# Editing a minibinder against TrpR YerC/YecD

The target is TrpR YerC/YecD from Candidatus Borkfalkia.

Target sequence: MKESDKMLDILYATILNCKTKEDAAALLADLCTYQEIEQMAQRAAAAKLLSEGKTYAEIIEQTGISSATLSRVSKELHRGHGGYARCLPGDEGGA

Starting binder sequence: PSLIDFEEFLQLLEKDLLDEDGIDFGDLTFQELSEIFDIFENADNGNGDTISEEEYKKARDLAKELLRRKREQQ

The two are predicted to dock like this:
């Protein structure tokens, strides 16, 4: 097993230990710059709005995301790694 | 050869749709974009992320027809 795989396992386990919104916020603040958090939040919000059937124009207006970034988010939501599909919150409907 | 990825494909398609068909790209939904992405993927013969200029023209024409039909159903 490569040492980089061990570091990724630590990261994934650390994320999985977050139990509250406060845990996630503190962890991201420790791991990331403010700009990185904003970009991730923007992408997650855009993916959520896409899954809710919003148009490109509505999403750009609501989030300020660039059209280029939105296209990448749309691609990942369509046929990416499955992270958005599995992990994005439902409106309340999941669980 | 000039290779076009999905983001470039969408940029070129956006301009063409507005200029030639009067379709505002801002009105597209995720469902419509997903169908357009499938058209793009089929154009690249299964190798992921880029298409040739000639493949673009074929994919563009298919995407335009798809969007035209959806607008007629409304």
């Amino acid at each position: 097993m490569k040492e980089s795989d061990k570091m990724l396992d630590i990261l994934y386990a650390t994320i999985l230990n977050c139990k509250t919104k406060e845990d996630a916020a503190a962890l991201l603040a420790d791991l990331c710059t403010y700009q990185e958090i904003e970009q991730m939040a923007q992408r997650a919000a855009a993916a959520k709005l896409l899954s809710e059937g919003k148009t490109y124009a509505e999403i750009i207006e609501q989030t300020g995301i660039s059209s280029a970034t939105l296209s990448r988010v749309s691609k990942e939501l369509h046929r990416g790694h499955g992270g958005y599909a599995r992990c994005l919150p439902g409106d309340e409907g999941g669980a | 050869p000039s290779l076009i990825d999905f983001e470039e494909f969408l940029q070129l398609l956006e301009k063409d749709l507005l200029d030639e068909d009067g379709i505002d790209f801002g009105d597209l939904t995720f469902q419509e974009l997903s169908e357009i992405f499938d058209i793009f993927e089929n154009a690249d013969n299964g190798n992921g992320d880029t298409i040739s200029e000639e493949e673009y023209k074929k994919a563009r024409d298919l995407a335009k027809e798809l969007l035209r039909r959806k607008r007629e159903q409304q």

Every structure and outcome here comes from computation, with no laboratory measurement behind it.

## 1. Mutant L10A, F37A

The binder receives L10A in helix 1 and F37A in helix 2, and computed binding goes down. Both edits cut a large hydrophobic side chain back to a methyl group. Neither the starting design nor the mutant can be placed reliably on the target, so no lost contact can be identified. The starting design remains the parent sequence.

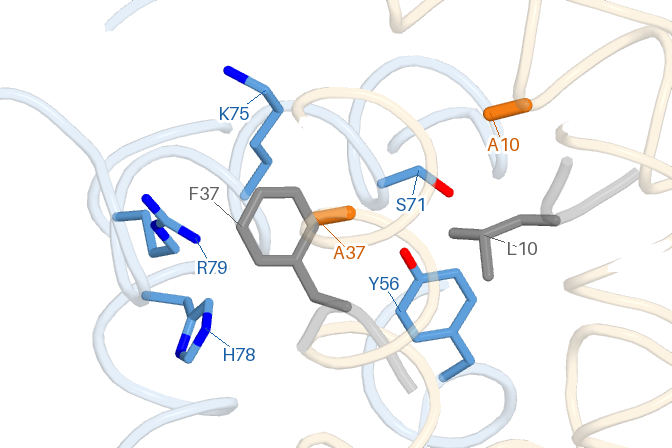
Binder edits F37A and L10A, with old side chains in gray, new ones in orange, and target Y56, S71, K75, H78 and R79 in blue. The close-ups each come from a single predicted structure, whose polar contacts are dashed; the discussion ignores those that don't recur across predictions.

## 2. Mutant D21E, E41K, N47G

With D21E and N47G in loops and E41K in helix 2, the mutant is predicted to bind more weakly. The loop edits lengthen an acid and free the backbone, while E41K reverses a charge. The docking remains uncertain, and all three edits are dropped.

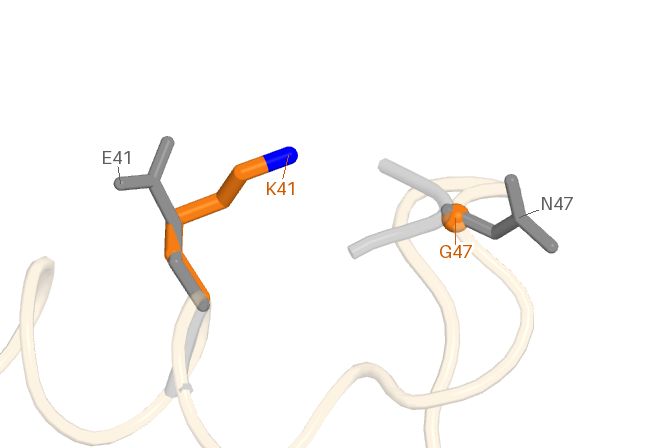
Binder edits E41K and N47G, with the parent laid onto the mutant's pose and no target residue near enough to draw.

## 3. Mutant L17F, F25W, Q31K, L33V

Combining L17F, F25W, Q31K and L33V gives a predicted loss. Helix 1 and the following loop gain aromatic bulk, while helix 2 takes a positive charge and a smaller, β-branched residue. There are no dependable contacts to explain the result, and the parent sequence stays.

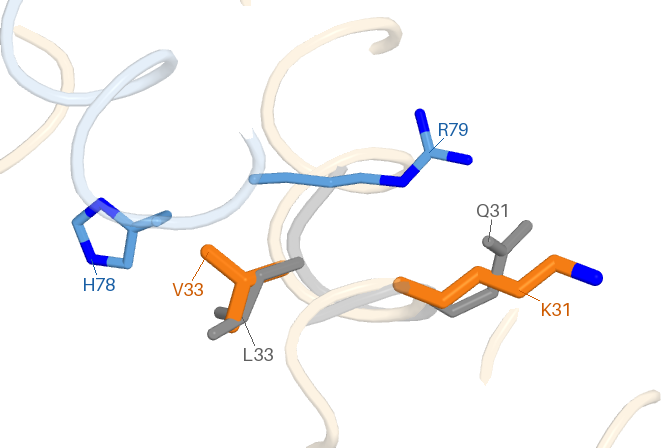
Binder edits L33V and Q31K with target H78 and R79, the parent overlaid on the mutant.

## 4. Mutant G26D, F30E, L33V, I39L

Computed binding falls when the loop edit G26D joins F30E, L33V and I39L in helix 2. Acids replace a flexible glycine and an aromatic ring, alongside two milder aliphatic exchanges. Lost flexibility or hydrophobic surface could matter, but the modelled complex is too uncertain to tell. None is kept.

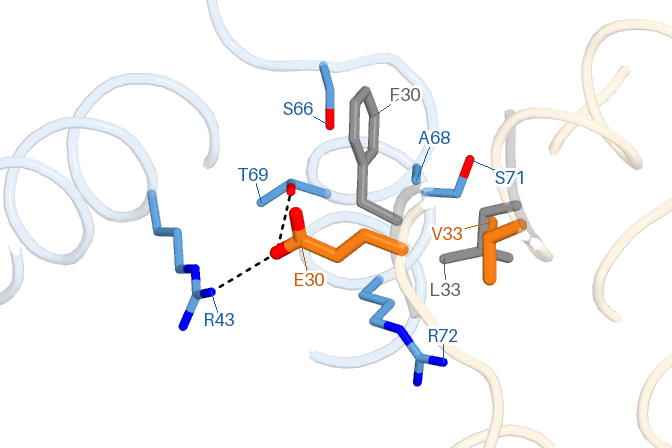
Binder edits F30E and L33V with target R43, S66, A68, T69, S71 and R72, the parent overlaid on the mutant.

## 5. Mutant F25W, T29I, F37A

F25W, T29I and F37A together weaken predicted binding. The loop before helix 2 gains nonpolar bulk as the helix itself loses a ring. Both mutants carrying F37A have fared worse, though neither tests it alone or yields a trustworthy interface. The parent sequence is unchanged.

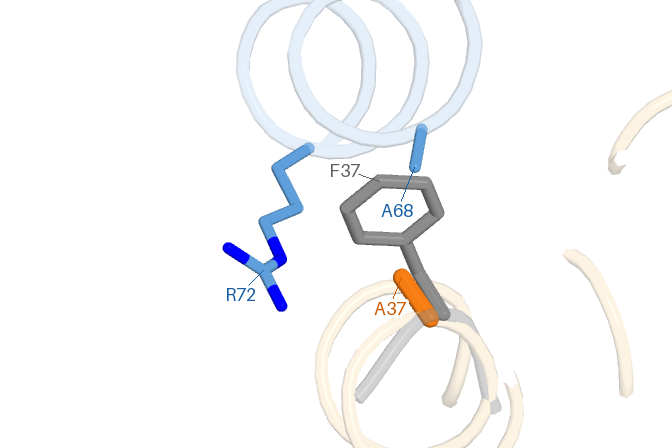
Binder edit F37A with target A68 and R72, the parent overlaid on the mutant.

## 6. Mutant E7Q, F30Y

The pair E7Q and F30Y brings a predicted loss. Both edits nearly preserve shape: one neutralizes an acid in helix 1, and the other adds a hydroxyl to a ring in helix 2. With the binder's placement unsettled, the cause is unknown, and both are discarded.

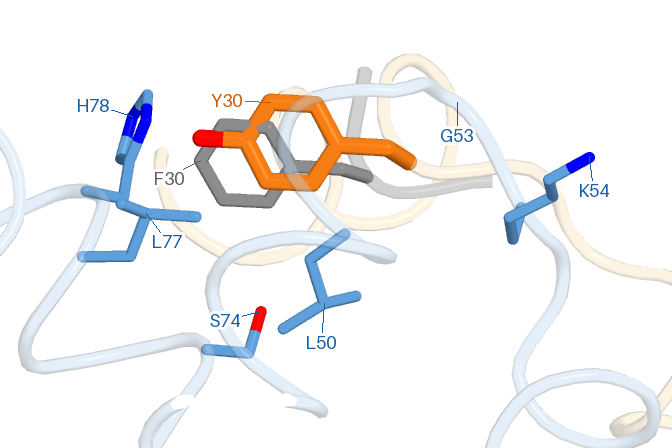
Binder edit F30Y with target L50, G53, K54, S74, L77 and H78.

## 7. Mutant F6Q, E7W, F25I, F37N

The mutant carrying F6Q, E7W, F25I and F37N is predicted to bind more weakly. Two helical phenylalanines become polar amides, a helix 1 acid becomes a bulky indole, and the loop trades a ring for a branched chain. No reliable contacts separate these effects, and the parent sequence stands.

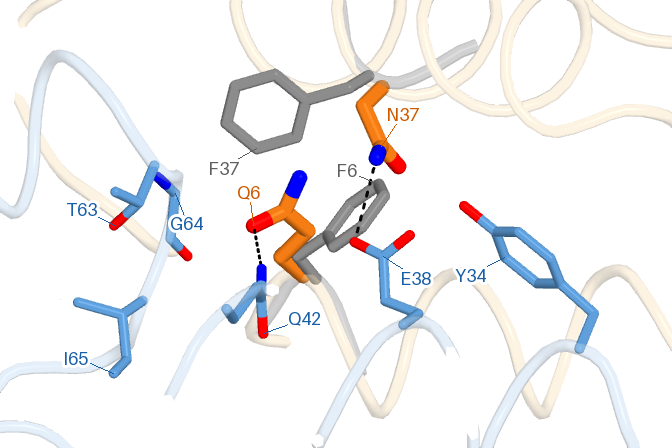
Binder edits F37N and F6Q with target Y34, E38, Q42, T63, G64 and I65, the parent overlaid on the mutant.

## 8. Mutant F25W, L28W

With F25W and L28W, computed binding goes down. Two tryptophans close together may be hard for the loop to accommodate, although that is an inference from size alone, since the docking is unresolved. Neither edit is retained.

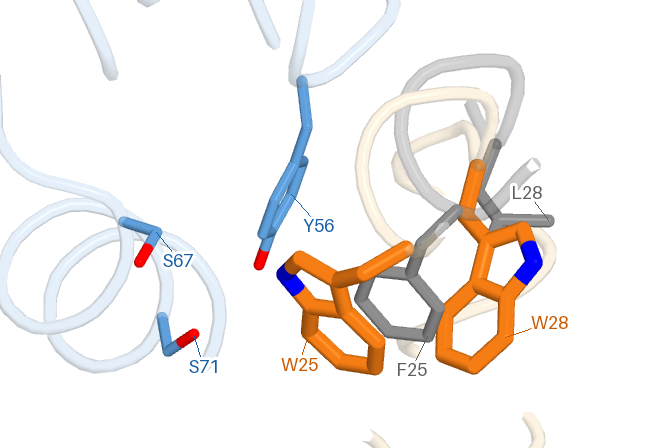
Binder edits L28W and F25W with target Y56, S67 and S71.

## 9. Mutant I23L, E41K, E53F

I23L in a loop, E41K in helix 2 and E53F in helix 3 produce a predicted loss. The first only moves a branch point, while the others make the binder less negative. That could reduce attraction to basic target residues, but no firm contact shows it. The edits are set aside.

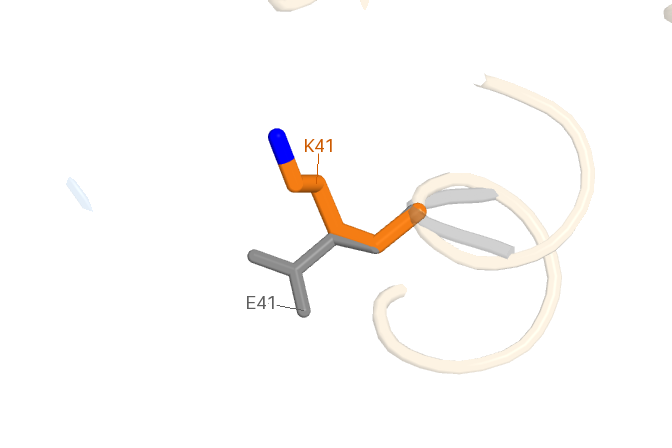
Binder edit E41K, with the parent overlaid on the mutant and no target residue within drawing range.

## 10. Mutant E7D, D27F, F30L, L33T

After E7D, D27F, F30L and L33T, predicted binding is weaker. A helix 1 acid shortens, a loop acid becomes aromatic, and two hydrophobic side chains in helix 2 shrink, one turning polar. How this mutant meets the target is unclear, and the parent sequence is kept.

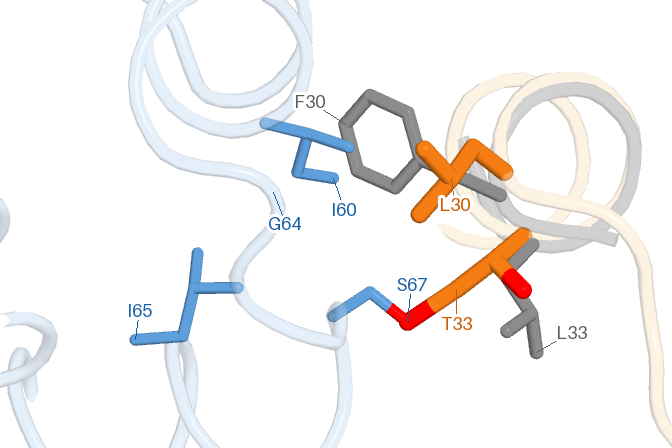
Binder edits F30L and L33T with target I60, G64, I65 and S67, the parent overlaid on the mutant.

## 11. Mutant L28W, T29Y, E41Q

L28W, T29Y and E41Q lower computed binding. They put two large aromatics side by side just before helix 2 and remove a charge within it. The uncertain structure offers no explanation, and none is carried forward.

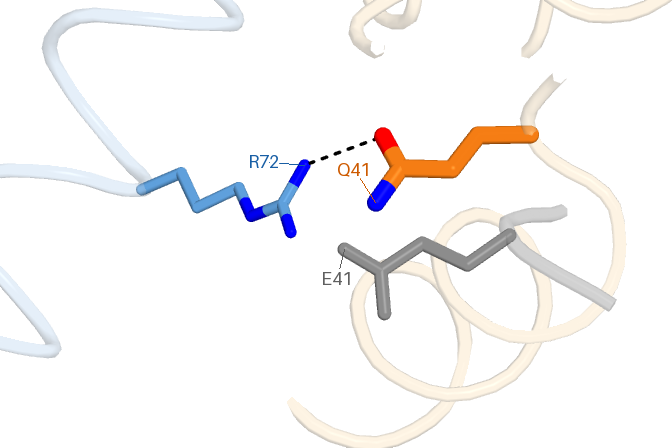
Binder edit E41Q with target R72, the parent overlaid on the mutant.

## 12. Mutant F30W, F37Y

The helix 2 edits F30W and F37Y give a predicted loss. Both positions stay aromatic but gain size and a hydrogen-bonding group. Without a settled interface, neither edit can be singled out, and the starting design is still the parent sequence.

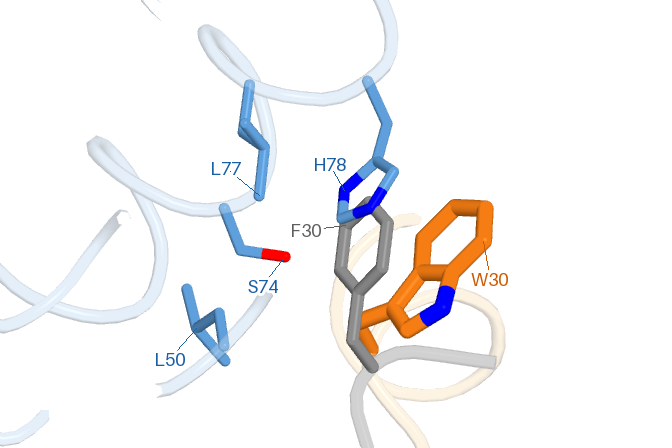
Binder edit F30W with target L50, S74, L77 and H78.

## 13. Mutant P1S, L28F, E32D, D49N

With P1S, L28F, E32D and D49N, the mutant is predicted to bind more tightly. Unlike its parent, it takes up a well-defined position on the target. In the loop before helix 2, binder F28 forms a backbone-to-backbone hydrogen bond with target Y56. Binder N49, now a neutral loop residue, only grazes target K75, while S1 at the N-terminus and D32 in helix 2 make no lasting contact.

Leucine has the same backbone groups as phenylalanine, so any benefit from the ring may be indirect, perhaps through the shape of the loop. No edit is isolated, and all four enter the parent sequence.

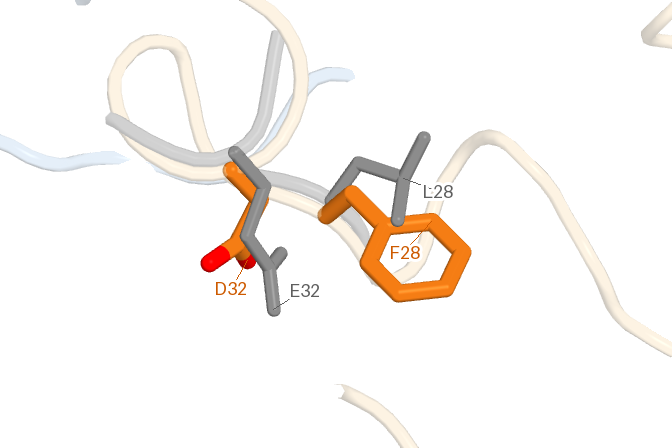
Binder edits L28F and E32D, with no target residue close enough to draw.

## 14. Mutant F25V, Q31K

F25V and Q31K bring a large predicted gain, which their own contacts do not explain. Binder loop residue 25 only brushes target Y56, whether as phenylalanine or valine, and residue 31 in helix 2 has no consistent target partner before or after.

The contacts change elsewhere. Binder D5 now rests against target K75 and forms a salt bridge with it, and binder F6 settles against target S74. Meanwhile, binder F37 loses its packing with target S74, as does binder E41 with target R79. Closer engagement of the binder's N-terminal end may account for the gain, but which edit promotes it is unknown. Both join the parent sequence.

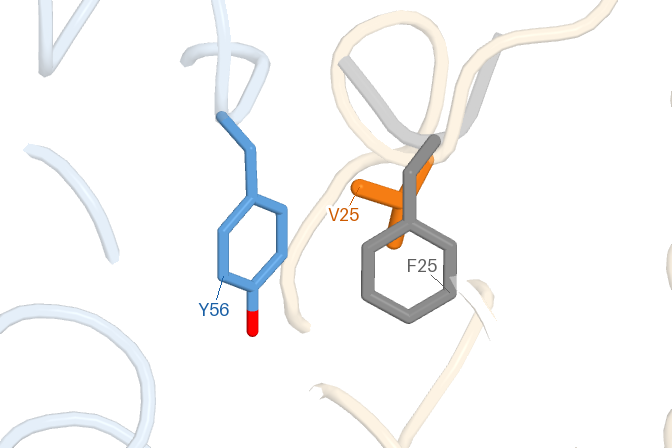
Binder edit F25V with target Y56.

## 15. Mutant K15E, V25F, F40L

K15E, V25F and F40L are made together, and computed binding goes up. Where binder V25 merely skims target Y56, the restored F25 packs against it, while binder L10 gives up its contact with that tyrosine. Position 15 in helix 1 and position 40 in helix 2 hold no steady contact with the target in either form.

An aromatic ring is a natural partner for tyrosine, but the preceding mutant improves greatly while losing this same ring. Its value may therefore depend on the surrounding sequence, and the charge reversal at 15 or the smaller side chain at 40 could also contribute. All three edits are kept.

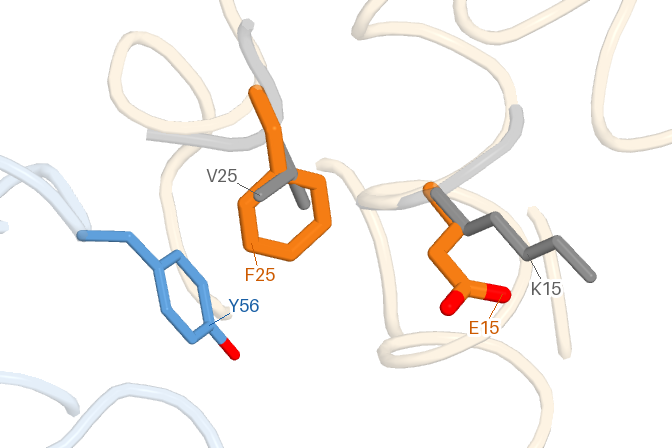
Binder edits V25F and K15E with target Y56.

## 16. Mutant F28V, T29L, D38N, E41Y

The combination F28V, T29L, D38N and E41Y causes a large predicted loss, and the binder can no longer be placed with confidence. In the parent's loop, F28 shares a backbone hydrogen bond with target Y56, and T29 lies against target G53 and T55. In its helix 2, D38 hydrogen-bonds to target H78, and both D38 and E41 form salt bridges with target R79.

Asparagine and tyrosine can make hydrogen bonds, but neither supplies the negative charge that complements arginine. The loop edits may also disturb the backbone pairing. Either effect could underlie the loss, and the parent sequence stays as it is.

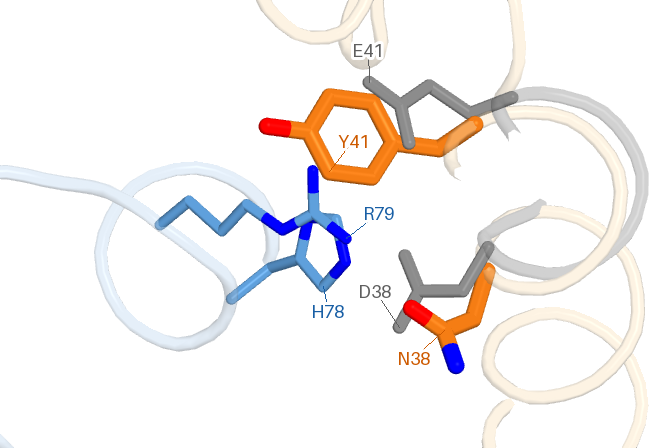
Binder edits D38N and E41Y with target H78 and R79, the mutant laid onto the parent's pose.

## 17. Mutant F6R, E7D, Q11S

With F6R, E7D and Q11S in helix 1, computed binding drops sharply. In the parent, F6 nestles against target S74 and H78, whereas R6 finds no stable partner. Binder E7 lies along target S71, R72 and K75 and forms a salt bridge with R72; the shorter D7 rests on target R79 instead. Binder position 11 trades glancing contact with target A68 and S71 for equally light contact with K75 and R79.

The binder shifts as a whole. Its E14 gains packing with target Y56 and hydrogen bonds to Y56 and S74, but its D5 loses both packing and salt bridge with target K75, and its L10 leaves target S71. A plausible reading is that arginine suits this basic surface poorly and aspartate lacks the reach of glutamate, though neither is tested alone. The edits are dropped.

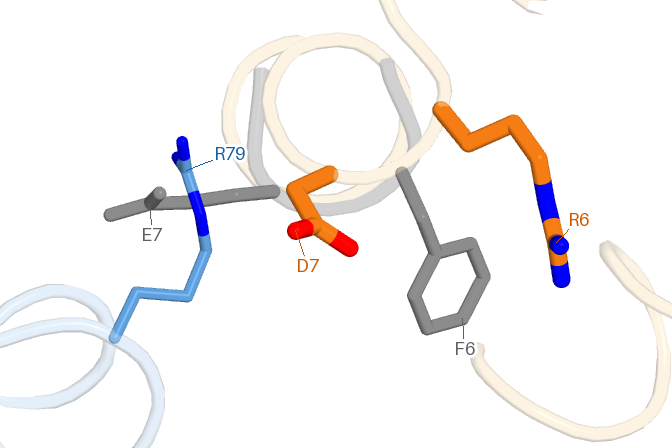
Binder edits E7D and F6R with target R79, the parent overlaid on the mutant.

## What the target wants from a binder

The best design is mutant 15, which is predicted to bind far more tightly than the start and has a confidently modelled interface. It carries P1S, K15E, L28F, Q31K, E32D, F40L and D49N, with position 25 back at phenylalanine.

Final binder sequence: SSLIDFEEFLQLLEEDLLDEDGIDFGDFTFKDLSEIFDILENADNGNGNTISEEEYKKARDLAKELLRRKREQQ

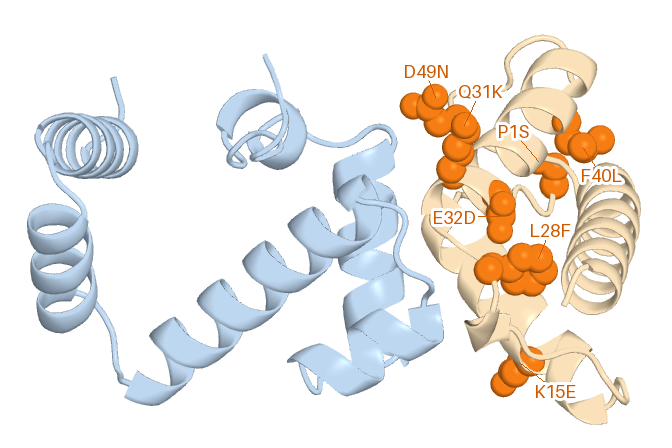
The whole final complex, with the target in pale blue, the binder in pale orange, and side chains that differ from the start as orange spheres.

The predictions favor acids facing the target's basic residues: binder D5 pairs with target K75, E7 with target R72, and D38 and E41 with target R79. Binder D38 also hydrogen-bonds to target H78, and the polar N49 packs against and hydrogen-bonds to target R79.

They also favor large hydrophobic side chains along the target helix bearing S71 to H78. Binder F6 covers target S74 and H78, L10 meets target S71, F30 lies against target L50, S74, L77 and H78, and F37 touches target H78.

The loop before helix 2 supplies a third element. Binder G26 hydrogen-bonds through its backbone to target T55, Y56 and A57, and F28 does so to target Y56. Beside them, the binder's aromatic F25 rests on target Y56 and its small T29 on target G53 and T55.

Most of these residues are present from the start, so several retained edits may act by helping to position them. Because every mutant combines edits, the preferences at single positions remain inferences. Within that limit, the predictions argue against neutralizing or shortening the interface acids, replacing F6, F30 or F37, and crowding the loop with tryptophan.